# Designing a minibinder against glycine cleavage system protein H

A tyrosine on an exposed strand, with glutamates scattered around it, marks this site on glycine cleavage system protein H from Lactobacillales. A 65-residue minibinder faced it with an arginine-rich sheet. All structures and effects on binding described here were computed, not measured.

Target sequence: MNKVYTEDGIYLEELNDGQVRIGLSAYGSDAVGEVSYFTFLTDDTLEADQAFFSVEGSKAVTDMVAPISGKIVARHEALVEEPEILNAVEEDAKWIVIVETQKAVAWEQFLTEDLPIEEA

Starting binder: HNFRVRIRPLPDGFILYIRAGDDYLRFRVRGRDVILVERKDGVRTKRPVTLEEMMRIIREFLAAN

The predicted pose of the binder on its target:
Amino acid sequence: MNKVYTEDGIYLEELNDGQVRIGLSAYGSDAVGEVSYFTFLTDDTLEADQAFFSVEGSKAVTDMVAPISGKIVARHEALVEEPEILNAVEEDAKWIVIVETQKAVAWEQFLTEDLPIEEA
Amino acid sequence: HNFRVRIRPLPDGFILYIRAGDDYLRFRVRGRDVILVERKDGVRTKRPVTLEEMMRIIREFLAAN
């Protein structure tokens, strides 16, 4: 099963049914800092290179652009009420959307591992 | 003195978020049930408040910043 990363701190994970789970990586979570607010910027479609969520944290306020296009089949609705979930250690807890794509994902164009976190 | 204010609907209420610098208030309001998450001086706390307390806390936050 494919799991890849973007330079923006997003992970893409291929699920057993061919759907794609998209979430915040450890690098992405660290870059935002202590998360205080989250909202979705799209309802039922994901469009590559367009923002799909906004997150506010101690280090940054970020509108995150989508890495792929597809139909959103699930949104992590709890993030609106409990955005601090995005600071969890567990990467799969930090999912944002699950999408169904019409075109094959070009997995080879993404990073195979997350970007490193700078230690103080 | 910049404030960031966000309001987002929920099926049975709303989120109200007010940030000033490193400090913020985030209220989850469902009818009369209000939960406050507050970050002040590097400490994040979560507690229930009344609607009256919510209004007072907002006024004090705005006045202090």

Each step mutated the working design, the best binder so far, and was compared with it.

## Step 1: R19→Q + Y24→S

Binder R19 hydrogen-bonded to target S36, and binder Y24 packed against the same serine. The modelled interface deteriorated sharply. No reliable pose emerged, perhaps because both supports around S36 changed at once.

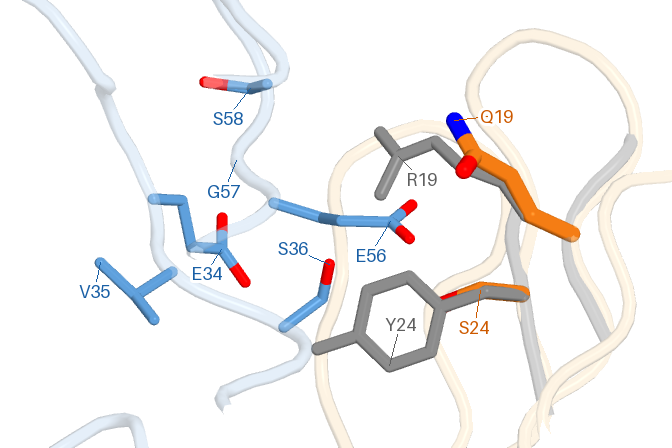
R19→Q + Y24→S overlaid on the earlier pose near target S36 and E56, with old side chains gray, new ones orange and target residues blue. These views use one predicted model apiece and draw its polar contacts as dashes; the text goes by what most predictions agree on, which may be fewer bonds.

## Step 2: R8→T + R28→V

Binder R8 lay against target Y37 and T39, hydrogen-bonding to both, while R28 formed a salt bridge with target E81. The modelled interaction became much stronger, and this became the working design.

T8 kept the bond to Y37, whereas V28 only grazed E81. Binder I15 now packed against target V80 and E81, and binder R6 bonded to target S54, although two hydrogen bonds elsewhere were lost. Shorter side chains may have let the sheet settle closer, but neither mutation was tested alone.

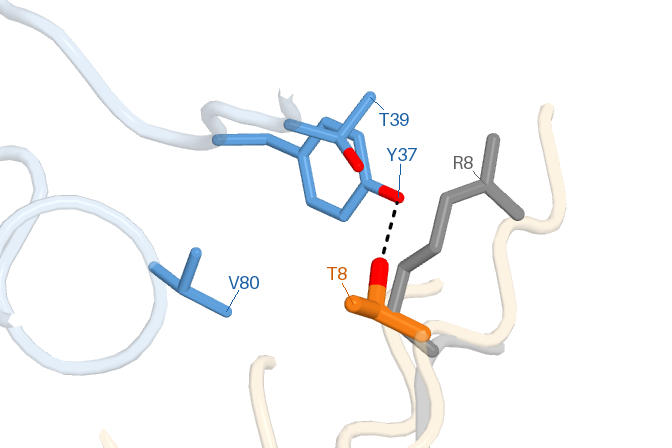
R8→T beside target Y37, T39 and V80.

## Step 3: R6→M + R39→Y

Binder R6 touched target Y37, bonded to S54 and paired with E56; binder R39 paired with target E34. The variant was inferior by the score. M6 retained only the Y37 packing, and Y39 made a neutral hydrogen bond to E34. Giving up two salt bridges was the likely cost.

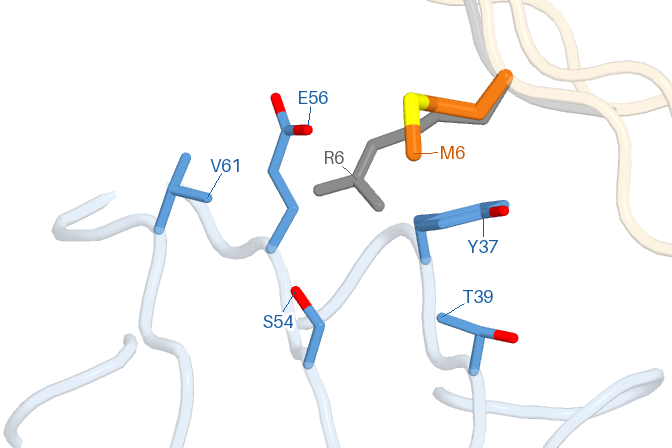
R6→M among target Y37, S54 and E56.

## Step 4: R26→Y + R39→H

Binder R26 linked the target's S36 backbone, P83 and E84, and R39 again started from its salt bridge to target E34. The modelled interaction weakened greatly. Y26 packed against target S36, Y37 and P83 and bonded to the V80 backbone, while H39 scarcely reached E34. The added packing apparently could not replace two charge pairs.

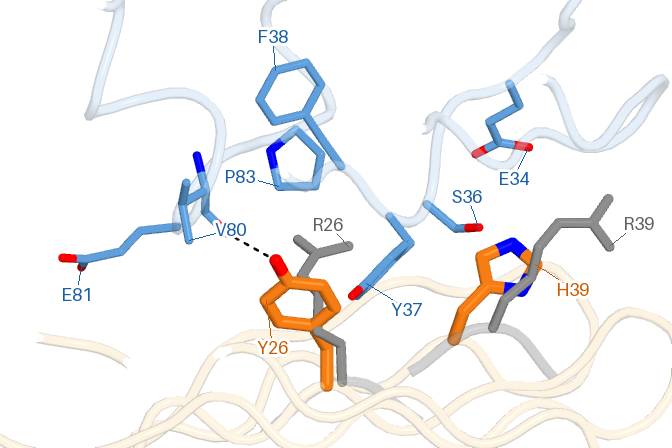
R26→Y + R39→H with target E34, S36, Y37, V80 and P83.

## Step 5: Y17→V

Binder Y17 rested on target S36, Y37 and E56, hydrogen-bonding to S36 and E56. This single mutation left the design far inferior by the score. No credible pose remained, probably because valine has neither the ring to cover that patch nor a polar group to bond with it.

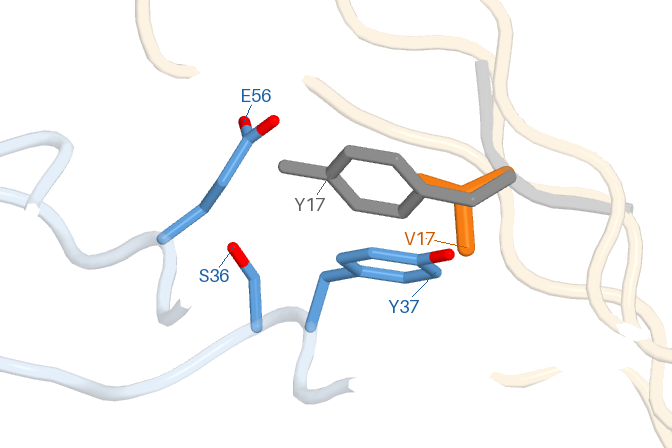
Y17→V overlaid on the earlier pose at target S36, Y37 and E56.

## Step 6: R19→K + R44→M

In the working design, binder R19 paired with target E56 and bonded to the G57 backbone, and binder R44 paired with target E84. The modelled interface deteriorated. K19 and M44 made only marginal contacts. Lysine kept the charge but perhaps lacked arginine's reach and forked hydrogen-bonding tip, while methionine could form no salt bridge.

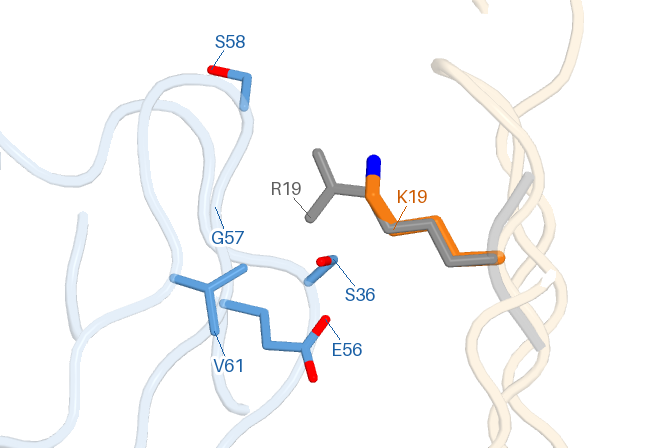
R19→K near target E56 and G57.

## Step 7: L10→I + Y17→D

Binder L10 lightly brushed target V80 and E81, while Y17 covered target S36, Y37 and E56. A far weaker modelled interaction resulted, with no dependable pose. Given step 5, losing the ring was the likelier cause, and aspartate also brought negative charge toward E56.

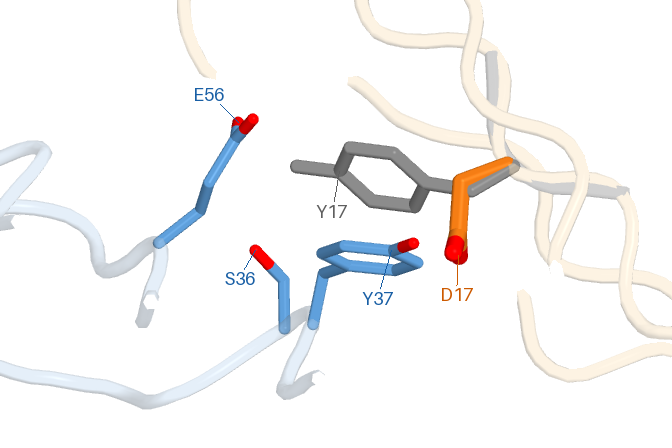
Y17→D overlaid on the earlier pose by target S36, Y37 and E56.

## Step 8: R4→Q + R26→M

Binder R4 made a salt bridge with target E56, and R26 made one with target E84 while holding the S36 backbone. By the score, the pair was greatly inferior. The binder found no convincing placement, plausibly because neutral side chains released both acidic patches together.

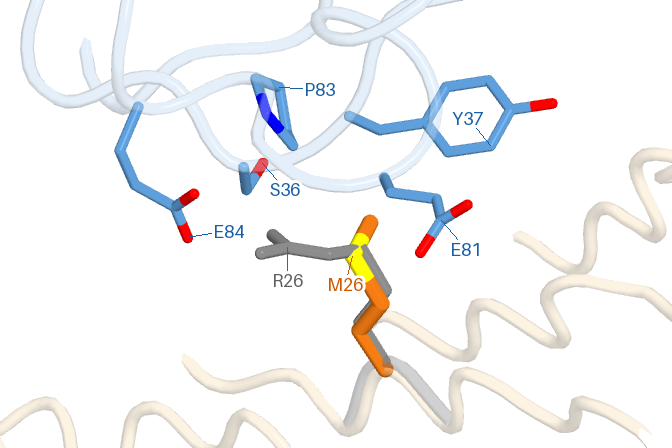
R26→M overlaid on the earlier pose near target S36, P83 and E84.

## Step 9: Y24→T + R26→Y

These binder neighbours both touched target S36, with R26 extending to P83 and E84. The modelled interface deteriorated severely, and the pose became uncertain. Y26 had still docked in step 4, so shrinking position 24 may have added to the damage.

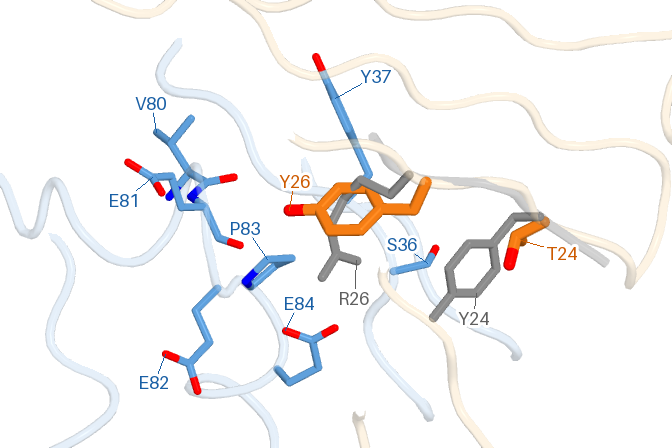
Y24→T + R26→Y overlaid on the earlier pose around target S36, P83 and E84.

## Step 10: R30→K

Binder R30 formed a salt bridge with target E81. The modelled interaction was essentially unchanged, and the working design kept its arginine. K30 made the same bridge, suggesting that either positive side chain served here.

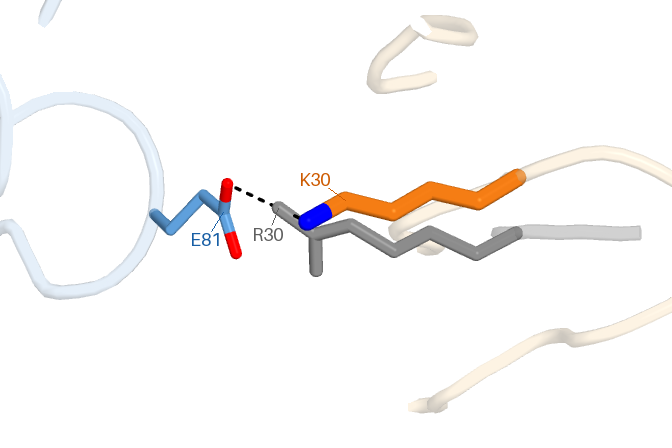
R30→K facing target E81.

## Step 11: Y24→W

Binder Y24 packed against target S36. With tryptophan the modelled interface improved, and the mutation was carried forward. W24 touched the same serine, and binder R44 regained a hydrogen bond to the target's V35 backbone. The broader ring may have covered this strand edge more fully.

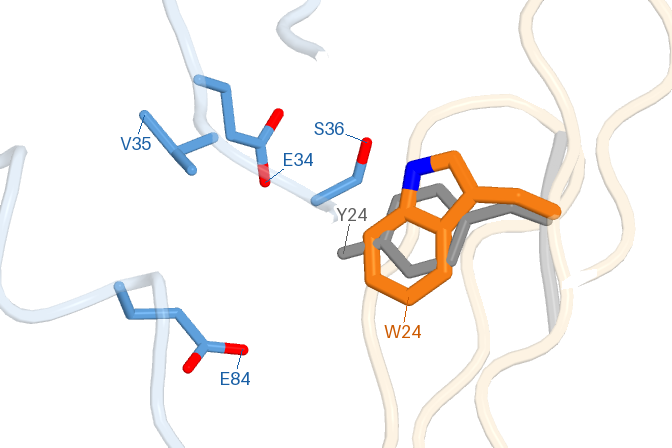
Y24→W alongside target E34, V35 and S36.

## Step 12: R4→H + R26→E

Binder R4 was paired with target E56, and R26 contacted target S36, P83 and E84. The modelled interaction grew far weaker. No trustworthy pose was found: mostly neutral histidine presumably gave up one salt bridge, while glutamate turned the other into repulsion.

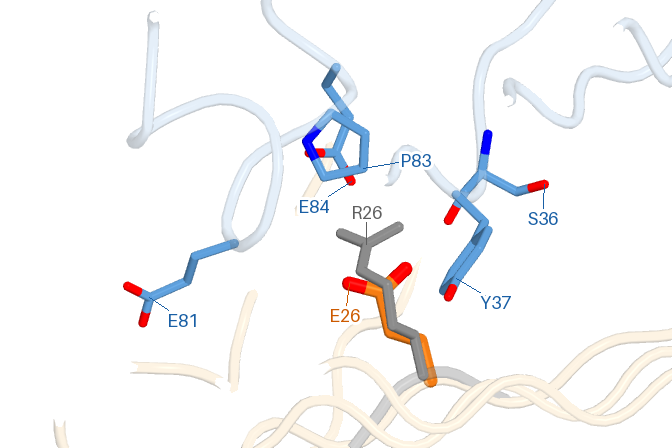
R26→E overlaid on the earlier pose near target S36, P83 and E84.

## Step 13: R4→F + V28→K

Binder R4 lay along target E56 in a salt bridge, whereas V28 hardly touched target E81. This combination proved far inferior by the score. F4 had no consistent target contact, although K28 gained a bridge to E81. Either losing R4 or restoring a long side chain at 28 could have been responsible.

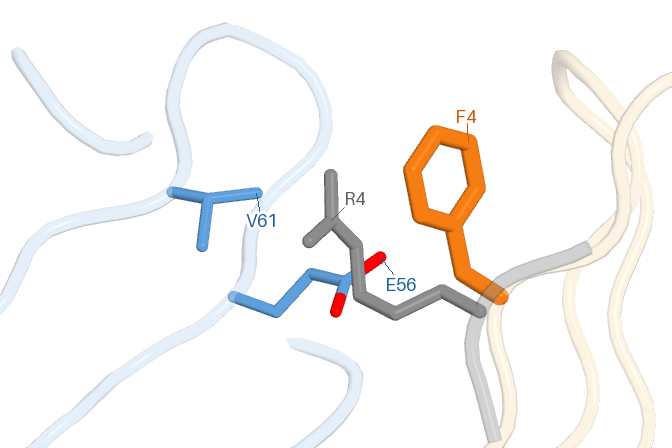
R4→F near target E56 and V61.

## Step 14: R19→Q + V28→A

Binder R19 held target E56 and the G57 backbone, and V28 sat at the fringe of target E81. The modelled interaction weakened. Q19 only skimmed E56; A28 packed against E81, but binder I15 lost target V80. As in step 6, the loss of arginine's two polar contacts offered a plausible explanation.

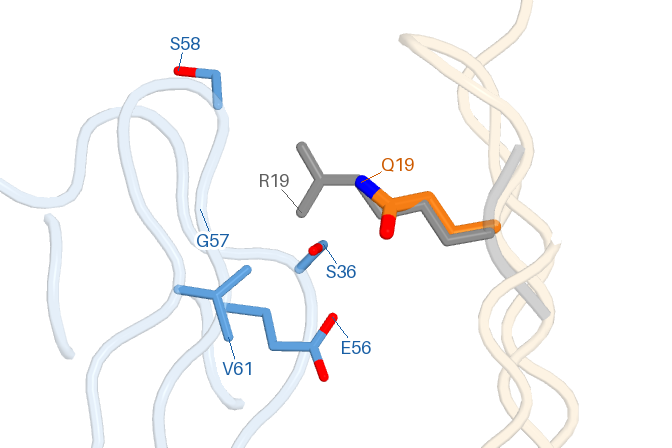
R19→Q beside target E56 and G57.

## Step 15: R30→Y + R44→A

Binder R30 paired with target E81, while R44 now bridged target E34 and E84 and bonded to the V35 backbone. There was a large deterioration in the modelled interface. Y30 still packed against and hydrogen-bonded to E81, but A44 was nearly out of contact. Removing two positive charges from this acidic surface probably explained it.

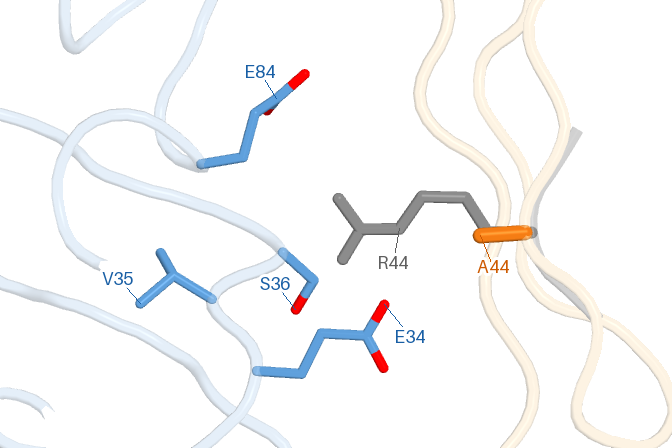
R44→A with target E34, V35 and E84.

## Step 16: I15→V + R44→K

Binder I15 packed against target V80 and E81, and R44 spanned target E34, V35 and E84. The result was superior by the score and became the working design. V15 retained V80, which binder L10 now also packed against, while K44 engaged only E84. Snugger packing around V80 may have helped, but the contacts did not clearly explain the gain or assign it to either mutation.

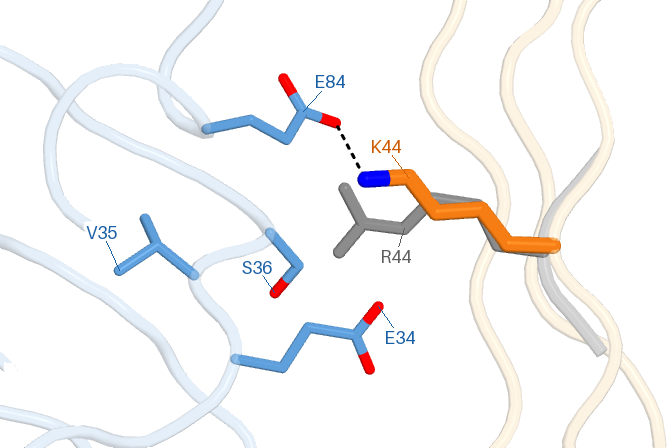
R44→K amid target E34, V35 and E84.

## Step 17: Y17→H

Binder Y17 still covered target S36, Y37 and E56, with hydrogen bonds to S36 and E56. Histidine made the modelled interaction weaker. H17 preserved the packing and the S36 bond but lost the bond to E56. A ring thus seemed sufficient to hold the pose, with tyrosine's hydroxyl probably adding the reach to E56.

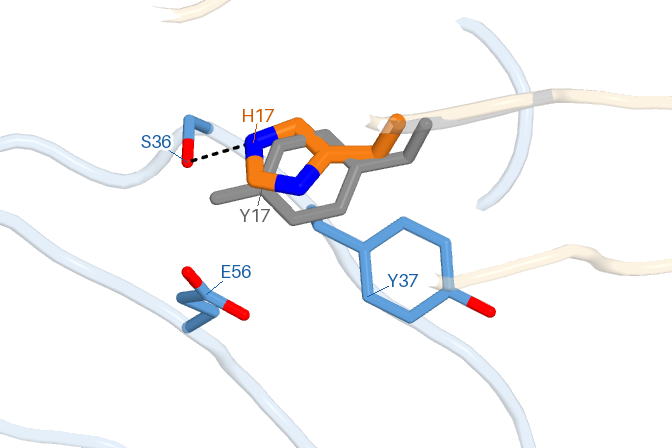
Y17→H against target S36, Y37 and E56.

## Step 18: K44→Y

Binder K44 lay against target E84 in a salt bridge. The modelled interface deteriorated badly. Y44 still touched E84 and bonded to the target's V35 backbone, but the pose shifted, and binder R4, R6 and T8 each lost a contact. Together with the methionine and alanine variants, this suggested a need for positive charge here.

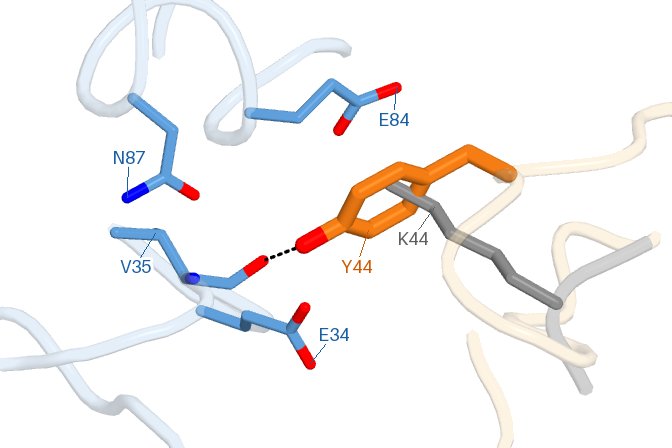
K44→Y near target E34, V35 and E84, with the old binder overlaid on the new pose.

## The final design

The best design came from step 16 and carried R8→T + I15→V + Y24→W + R28→V + R44→K. It was far superior to the start by the score, with a confidently predicted interface.

Final binder: HNFRVRITPLPDGFVLYIRAGDDWLRFVVRGRDVILVERKDGVKTKRPVTLEEMMRIIREFLAAN

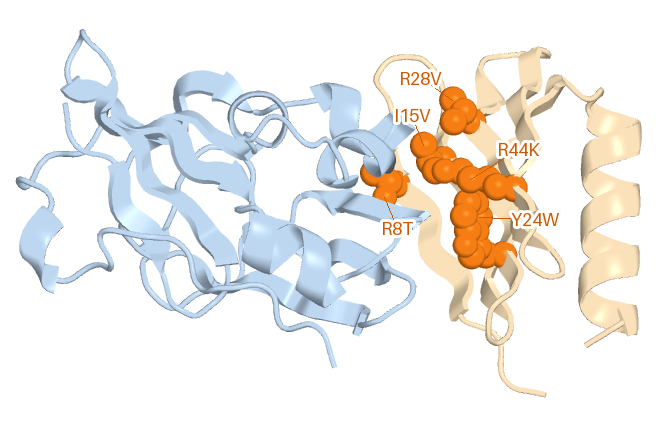
The final complex, with the target pale blue, the binder pale orange and side chains that differ from the start as orange spheres.

## What this target wants

The predictions favored aromatic residues over the target's S36–Y37 strand: tyrosine at binder position 17, which also bonded to E56, and tryptophan at 24. Both preferences were supported by single mutations.

Around that core, they favored positive charges: binder R4, R6 and R19 at target E56, R26 and K44 at E84, R39 at E34, and arginine or lysine at 30 for E81. The evidence for the arginines at 4, 6, 19, 26 and 39 came only from paired mutations. Near target T39, V80 and E81, compact side chains at binder 8, 15 and 28 fared best alongside L10, again as parts of pairs.

The changes to avoid, by these predictions, were small residues at 17 or 24, acidic residues facing the glutamates, and neutral replacements for the surrounding positive charges. Position 28 was the exception, where the best design did without its original salt bridge.